A lone tryptophan is the landmark of this site: a broad aromatic surface on a strand, with a negative charge next door and a positive charge close by. It belongs to the small ribosomal subunit protein bS6 from Candidatus Roizmanbacteria.

Target sequence: MNVYEIAFITADDKAQEQKIVEDIITQHKGKVTQKNDWGERQFVYRMAHLSKGYYYIWNFTIEPDQLFELKKRLNITEQVVRYLILKVD

That tryptophan is W38, its neighbours D37 and R41. Around it lie a strand patch of E5, A7, L84 and L86, mostly greasy, and a loop running from F43 to M47. The binder is a nanobody, numbered sequentially along the chain rather than by an antibody scheme. Its starting model shows no dependable placement on the target.

Starting binder sequence: QVQLVESGGGLVQAGDSLRLSCAASGRTSSLIDMAWFRQAPGKEREFVAAILLELGFAYYADSVRGRFTISKDNAKNTVNLRMNSLKSEDTAIYYCAASTGFPYRDDVRPSLYNYWGQGTQVTVSS

Co-folded model of the target and the binder:
């Protein structure tokens, strides 16, 4: 198990959108270990016709061999406007 | 392995606008976040504004929100700070900073930043 951070953006600040991301992590045998919600932030440029979105930074654990499949699943998840994952050392 | 160079500082009147630029060079692909800090004489370096480079979010200190705008020029590896409605309280040395990690908390501090420029002076006279 490695520790990672995910920063992701949703269009709305709804529990359902956060649950979708958490479920995807769990489906890949990961576990969310900490949640940090920054709330509404302005985009520097419009994205998906939005000028603002909701920003979250979570810590999670997952086996490294699941990370590629996790990213593939996130890439097709409409509720996630953007995300970036960093390994925590 | 990342160098930051600020430009655009100067002397202006209260109410004026000014645009600062920070050019990043070197191994910039690892950068996650770029920020502006400022330091007035006798004070600690304080957060002004930041941009999450790949995510495209901007965030600001309360004291500058609505007056300052941070932006990124992808073609030039440059982050800009447009400062409108300048006040004498904005007088400071402005530093560009960059980080390889996400800002974990709303209270953004200098210790979170790996790379620093040399600073550019902004002086706002009344």
């Amino acid at each position: 198990m490695n520790v990672y951070e995910i920063a992701f953006i949703t269009a709305d600040d709804k529990a359902q959108e956060q649950k979708i991301v958490e479920d995807i992590i769990t489906q890949h045998k990961g576990k969310v270990t900490q949640k940090n919600d920054w709330g509404e932030r302005q985009f520097v440029y419009r994205m998906a016709h939005l000028s603002k979105g909701y920003y979250y930074i979570w810590n999670f654990t997952i086996e490294p061999d699941q990370l590629f499949e996790l990213k593939k699943r996130l890439n097709i998840t409409e509720q996630v406007v953007r995300y970036l994952i960093l390994k925590v050392d | 392995q990342v160098q930051l160079v600020e430009s655009g500082g100067g002397l202006v009147q209260a109410g004026d606008s000014l645009r600062l630029s920070c050019a990043a060079s070197g191994r910039t692909s690892s950068l996650i976040d770029m920020a502006w800090f400022r330091q007035a004489p006798g004070k600690e370096r304080e957060f002004v504004a930041a941009i999450l480079l790949e995510l495209g979010f901007a965030y600001y200190a309360d004291s500058v929100r609505g007056r300052f705008t941070i932006s990124k020029d992808n073609a030039k590896n440059t982050v800009n700070l447009r400062m409108n409605s300048l006040k004498s309280e904005d007088t400071a040395i402005y530093y560009c900073a960059a980080s390889t990690g996400f800002p974990y908390r709303d209270d953004v501090r200098p210790s979170l930043y790996n790379y620093w420029g040399q600073g550019t002076q902004v002086t706002v006279s009344s």

Structures and binding verdicts alike are computed here; none is measured. Each mutant is compared with the parent sequence, meaning the best design so far.

### Trial 1: G101S and P103R

Problem: Two CDR3 mutations, G101S and P103R, go into the parent sequence together. Rate the pair as positive, negative or null for predicted affinity.

Solution: Negative, most likely. The parent sequence stays. G101S adds a small polar side chain where there was none, and P103R trades a compact, nonpolar ring for a long, positively charged chain. Neither parent nor mutant has a reliable pose, so no contact explains the drop, and the two mutations can't be separated.

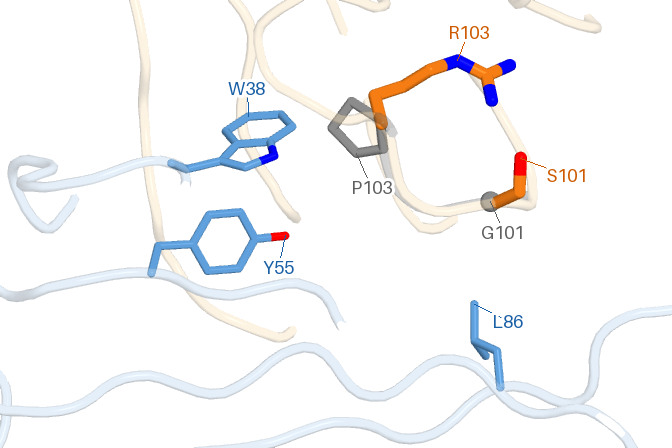
G101S and P103R, with the old side chains in gray, the new ones in orange and target residues W38, Y55 and L86 in blue. Dashes in these pictures mark polar contacts in a single prediction; some don't hold up in repeat predictions, and the text doesn't count them.

### Trial 2: F57Y and A58D

Problem: In CDR2, F57Y adds a hydroxyl to an aromatic ring, and A58D replaces a small methyl group with a negative charge. Is this mutant predicted to be a better binder?

Solution: No, a worse one. The parent sequence is kept. Both mutations make the loop more polar, but again neither model places the binder dependably, so the cause stays open.

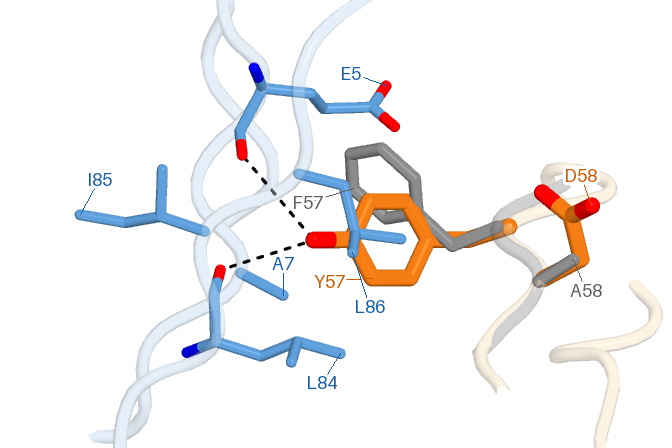
F57Y and A58D, with the old binder laid onto the new pose, near target residues E5, A7, L84, I85 and L86.

### Trial 3: F102E and P103T

Problem: F102E swaps a large aromatic side chain in CDR3 for a negatively charged one, while P103T puts a small polar side chain next to it. What is the best estimate: does the pair strengthen, weaken or preserve binding?

Solution: It weakens binding, by this estimate, and the parent sequence stands. Much of the loop's greasy surface goes, which may matter, but with no trustworthy pose on either side the contacts can't confirm it.

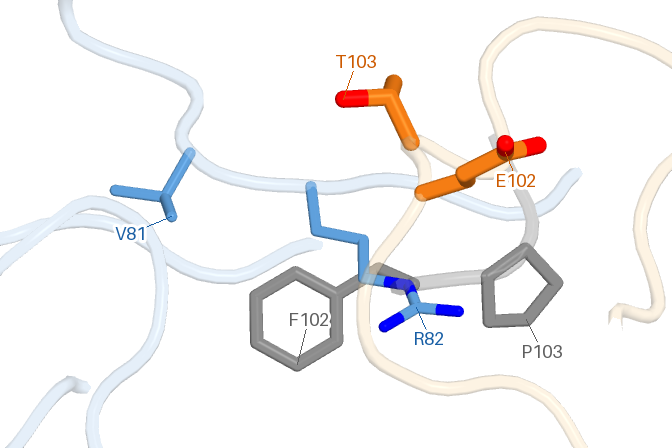
F102E and P103T, with the old binder laid onto the new pose, near target residues V81 and R82.

### Trial 4: G101R and R105K

Problem: G101R brings a positive charge to CDR3, and R105K exchanges one positive side chain for another. Is complex formation predicted to be favoured or disfavoured?

Solution: Favoured. This mutant becomes the parent sequence. Where the old model gives no usable contacts, the new one has the binder's R101 in a salt bridge with the target's E5, and K105 lightly touching D37 and W38. Opposite charges meeting at E5 probably help, though the pair is never split to show which mutation matters.

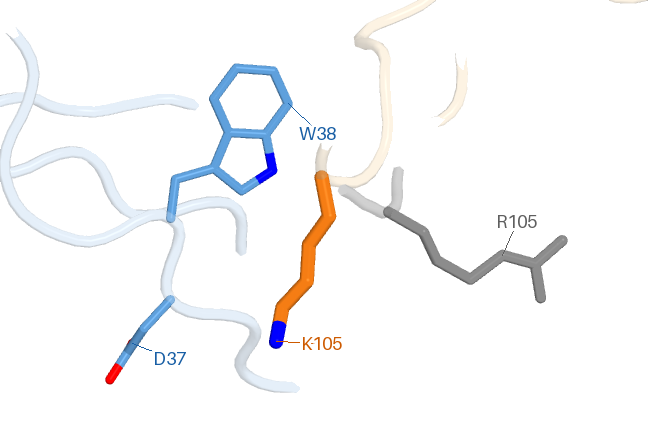
R105K, near target residues D37 and W38.

### Trial 5: L53G and P103T

Problem: L53G strips a CDR2 position of its side chain, and P103T returns, now in the new parent sequence. After these mutations, is the predicted binding going down?

Solution: Yes, it goes down, and by a lot. The parent sequence is unchanged. In it, L53 only grazes the target's Y45, while P103 lies against W38. The mutant keeps no dependable contact at either position. Threonine is more polar than proline and may suit the tryptophan less well, but L53G could share the blame.

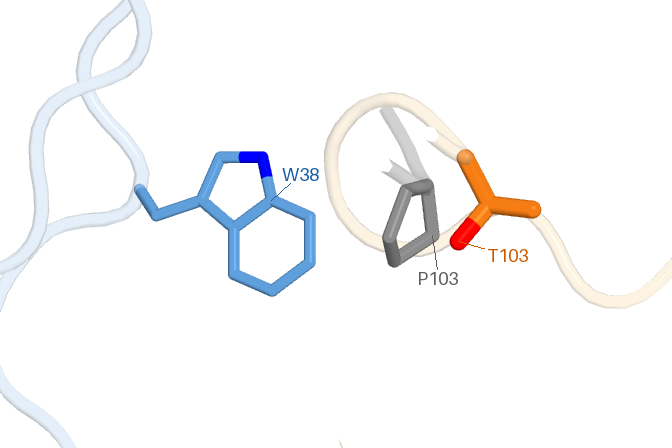
P103T, with the mutant laid onto the parent's pose, near target residue W38.

### Trial 6: F57W and F102L

Problem: F57W enlarges an aromatic side chain in CDR2, and F102L replaces an aromatic one in CDR3 with a smaller, still greasy one. Rate the pair as positive, negative or null for predicted affinity.

Solution: Negative, most likely, so the parent sequence holds. There, F57 sits against W38, R41 and Y55 of the target, and F102 covers E5, A7, I57, L84 and L86. The mutant loses its reliable pose, and both sets of contacts with it. Both replacements are nonpolar, so polarity is not the reason; the larger tryptophan may crowd its pocket, but the pairing leaves that unproven.

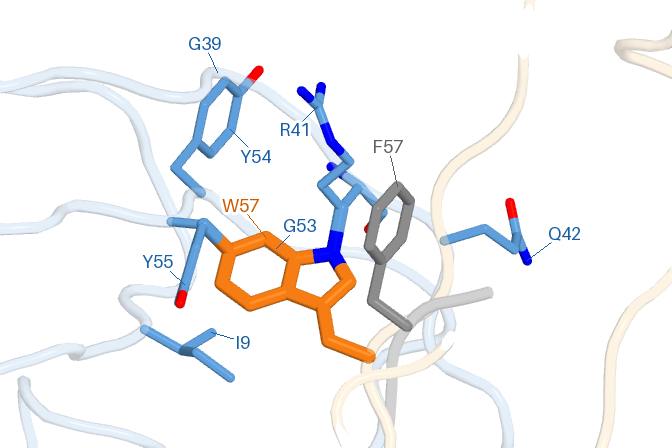
F57W, near target residues that include I9, R41, Q42 and Y55.

### Trial 7: L53P

Problem: L53P puts a proline in CDR2 in place of a flexible leucine. Is the mutant predicted to be a better binder?

Solution: Yes, it is, and it becomes the parent sequence. L53 merely brushes the target's Y45; P53 forms a hydrogen bond to Y45 through its own backbone. Nearby, L55 gains packing against A7, while L52 loses its hold on W38 and K72 its hold on Y45. With gains and losses this mixed, the contacts explain the improvement only in part.

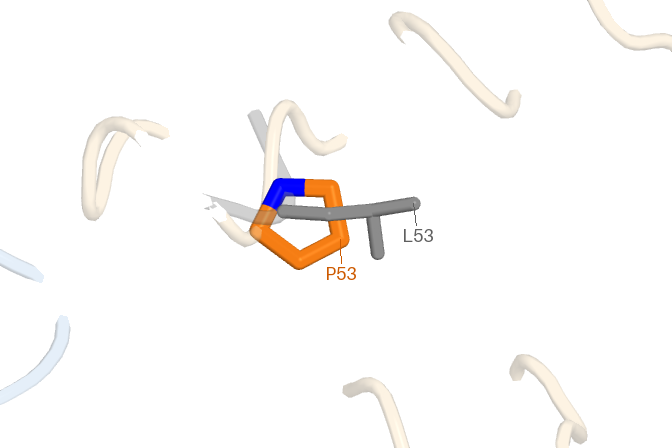
L53P, with no target residue close enough to be drawn.

### Trial 8: G56Y

Problem: G56Y gives a bare glycine in CDR2 a large aromatic side chain. What is the best estimate: does it strengthen, weaken or preserve binding?

Solution: It preserves binding, by this estimate, and the parent sequence stays. G56 offers only a backbone-to-backbone hydrogen bond with the target's V44. Y56 keeps that bond and adds contact with F43, Y45, M47 and R82. F102 also reaches I57, and K105 settles on W38, but P53 loses its bond to Y45. That loss may offset some of the gain, though the contacts alone would suggest more than a draw.

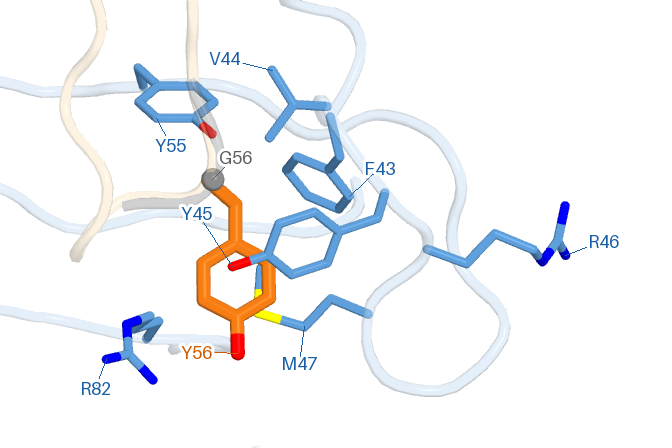
G56Y, near target residues F43, V44, Y45, M47, Y55 and R82.

### Trial 9: L55E and Y104F

Problem: L55E puts a negative charge in place of a greasy CDR2 side chain, and Y104F removes a hydroxyl in CDR3. Is predicted complex formation favoured or disfavoured?

Solution: Strongly disfavoured, and the parent sequence remains. In it, L55 rests on the target's A7 and bonds to Y55 through its backbone, while Y104 lies against N36. The mutant has no dependable pose. A charged glutamate is probably a poor partner for the nonpolar surface at A7, although Y104F goes untested by itself.

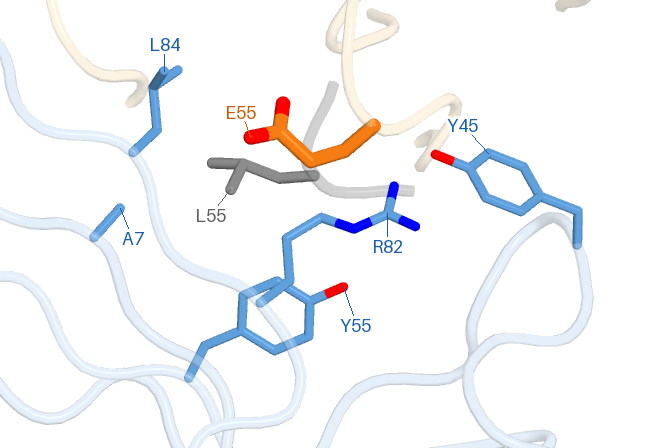
L55E, with the mutant laid onto the parent's pose, near target residues A7, Y45, Y55, R82 and L84.

### Trial 10: F102A and D106L

Problem: F102A cuts a large CDR3 side chain down to a methyl group, and D106L replaces a negative charge with a greasy chain. After these mutations, is the predicted binding going down?

Solution: Yes, it goes down sharply. The parent sequence is retained. F102 covers E5, A7, L84 and L86 of the target, and D106 lightly touches R41. The mutant holds none of this with confidence. Alanine is likely too small to cover that patch, but D106L also removes a charge opposite to R41's, so the blame can't be divided.

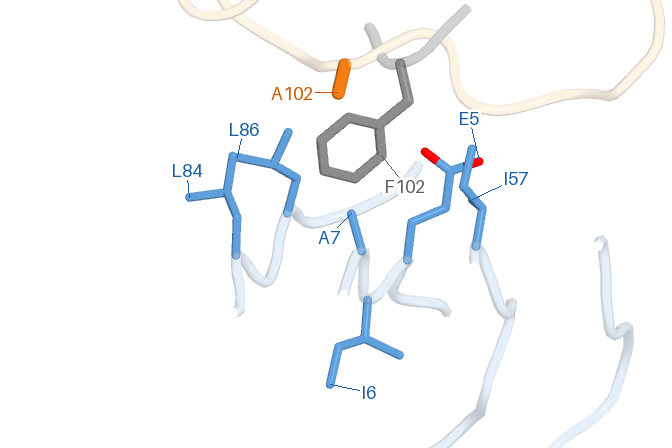
F102A, near target residues E5, I6, A7, I57, L84 and L86.

### Trial 11: F57D

Problem: F57D, alone this time, replaces the aromatic side chain in CDR2 with a short, negatively charged one. Rate it as positive, negative or null for predicted affinity.

Solution: Strongly negative, most likely, and the parent sequence stands. F57 packs against W38, R41 and Y55; D57 has no dependable contact. Its charge is opposite to R41's, but that evidently doesn't make up for the lost greasy bulk beside two aromatic residues. As a single mutation, it ties the loss to this position.

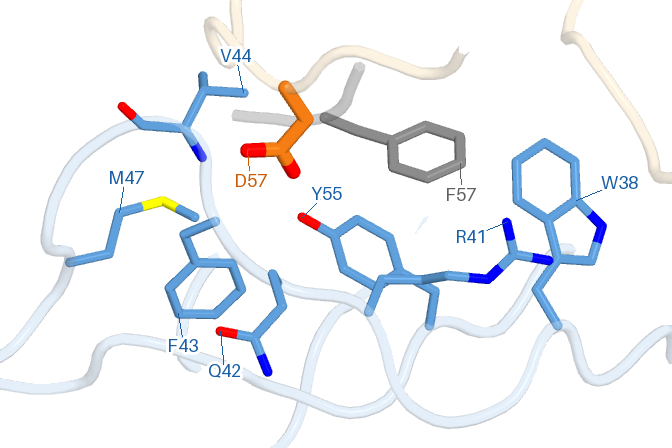
F57D, with the mutant laid onto the parent's pose, near target residues that include W38, R41, Q42 and Y55.

### Trial 12: G56I and F57L

Problem: G56I gives the CDR2 glycine a branched, greasy side chain, and F57L swaps the neighbouring aromatic ring for a smaller greasy chain. Is this mutant predicted to be a better binder?

Solution: Yes, it is, and it is the new parent sequence. I56 keeps the backbone bond with the target's V44 and covers F43, V44, Y45 and M47. L57 still reaches W38, R41 and Y55, just as F57 does. K105 now packs on W38, while P53 loses its bond to Y45. The likely benefit is nonpolar cover over a largely nonpolar loop, but the two mutations aren't separated.

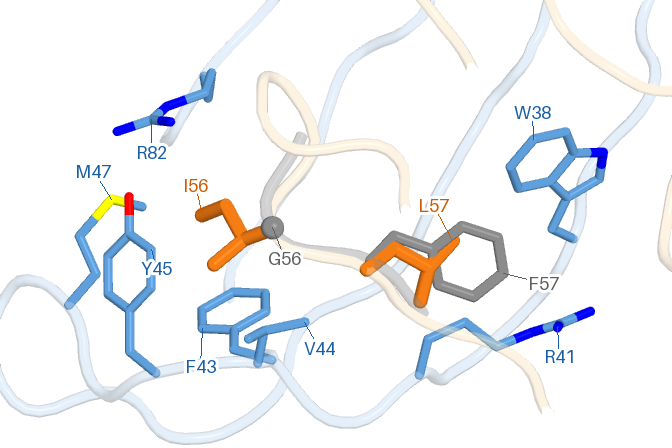
G56I and F57L, near target residues W38, R41, F43, V44, Y45, M47 and R82.

### Trial 13: E54T and P103A

Problem: E54T removes a negative charge from CDR2, and P103A shrinks the CDR3 proline to a methyl group. What is the best estimate: does the pair strengthen, weaken or preserve binding?

Solution: It weakens binding severely, by this estimate, so the parent sequence stays. T54 keeps the backbone hydrogen bond that E54 makes to the target's R82 and even adds contact with L84, as does I32. But P103's packing on W38 vanishes, and so does the salt bridge between D106 and R41. Those losses probably outweigh the gains; the smaller alanine may simply fall short of W38.

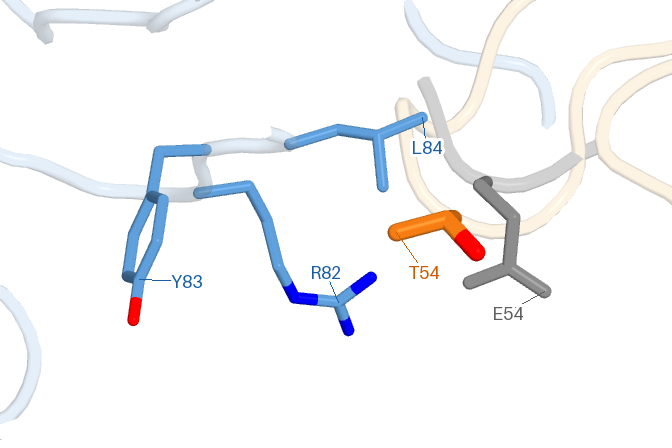
E54T, near target residues R82, Y83 and L84.

### Trial 14: F102Y and Y104H

Problem: F102Y adds a hydroxyl to the CDR3 ring, and Y104H replaces a nearby aromatic side chain with histidine. Is predicted complex formation favoured or disfavoured?

Solution: Strongly disfavoured, and the parent sequence holds. Y102 gains a hydrogen bond to E5 and still covers A7, L84 and L86, but loses I57. H104 keeps only a faint touch on W38, where Y104 also brushes N36, and P103 comes off W38. The added hydroxyl probably sits poorly against a greasy patch, though so large a drop isn't fully explained.

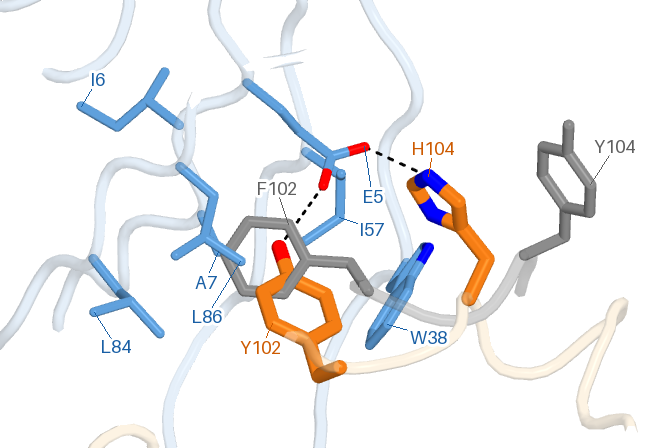
F102Y and Y104H, near target residues E5, I6, A7, W38, I57, L84 and L86.

### Trial 15: F102I and Y104D

Problem: F102I trades the CDR3 ring for a smaller, branched greasy chain, and Y104D replaces an aromatic side chain with a negative charge. After these mutations, is the predicted binding going down?

Solution: No, it goes up instead, and this mutant becomes the parent sequence. I102 keeps E5, L84 and L86, gives up A7 and I57, and gains W38. D104 still only skims W38. Meanwhile I32 and L55 both reach L84. The smaller side chain perhaps leaves them room while staying nonpolar, but Y104D may contribute too.

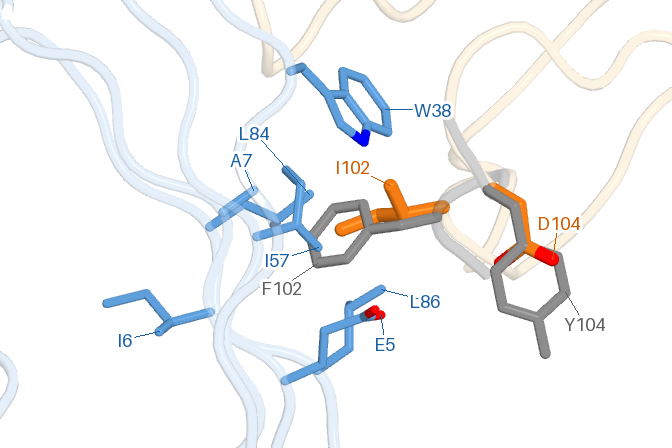
F102I and Y104D, near target residues E5, I6, A7, W38, I57, L84 and L86.

### Trial 16: K105R

Problem: K105R exchanges one positively charged CDR3 side chain for a bulkier one. Rate it as positive, negative or null for predicted affinity.

Solution: Negative, most likely, and the parent sequence is kept. K105 packs along W38 despite having the same charge as nearby R41. R105 leaves W38 and only skims N36. Since the charge is unchanged, the size and shape of arginine's head group are the likelier cause.

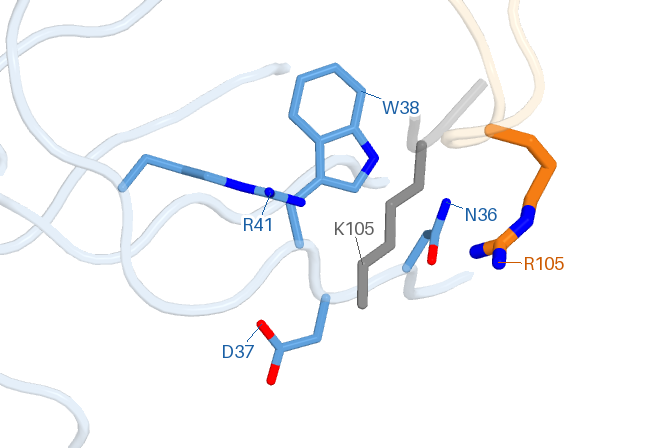
K105R, near target residues N36, D37, W38 and R41.

### The final design

The mutant from trial 15 is the overall best, predicted to bind far better than the starting sequence. It carries L53P, G56I, F57L, G101R, F102I, Y104D and R105K.

Final binder sequence: QVQLVESGGGLVQAGDSLRLSCAASGRTSSLIDMAWFRQAPGKEREFVAAILPELILAYYADSVRGRFTISKDNAKNTVNLRMNSLKSEDTAIYYCAASTRIPDKDDVRPSLYNYWGQGTQVTVSS

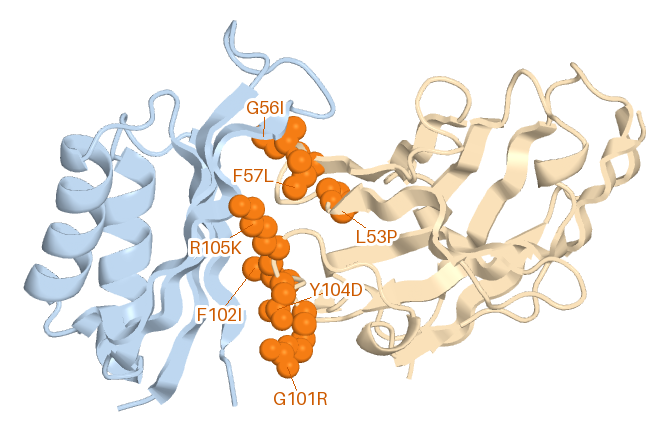
The whole final complex, with the target in pale blue, the binder in pale orange and the side chains that differ from the start as orange spheres.

### What this target wants from a binder

The predictions favor greasy cover around W38. At 57, leucine and phenylalanine both pack there, and aspartate alone is very costly. At 103, proline lies on W38; arginine, threonine and alanine all accompany losses, though always beside a second mutation. At 105, lysine is favored over arginine, which fails alone.

Against E5, L84 and L86, position 102 appears to want a nonpolar side chain of middling size. Isoleucine is in the best design, while glutamate, alanine and tyrosine all come with losses. So does leucine, paired with F57W, so greasiness alone is no guarantee. I32 and L55 help cover the same strands, and a glutamate at 55 looks best avoided.

At the F43 to M47 loop, position 56 favors isoleucine, at least alongside F57L; tyrosine alone changes nothing. Proline at 53 is favored by itself, although its bond to Y45 is absent from the final model. D106 pairs with R41, so keeping its negative charge seems wise. R101 arrives with a salt bridge to E5, but that bridge isn't among the final model's confident contacts, so its value remains uncertain.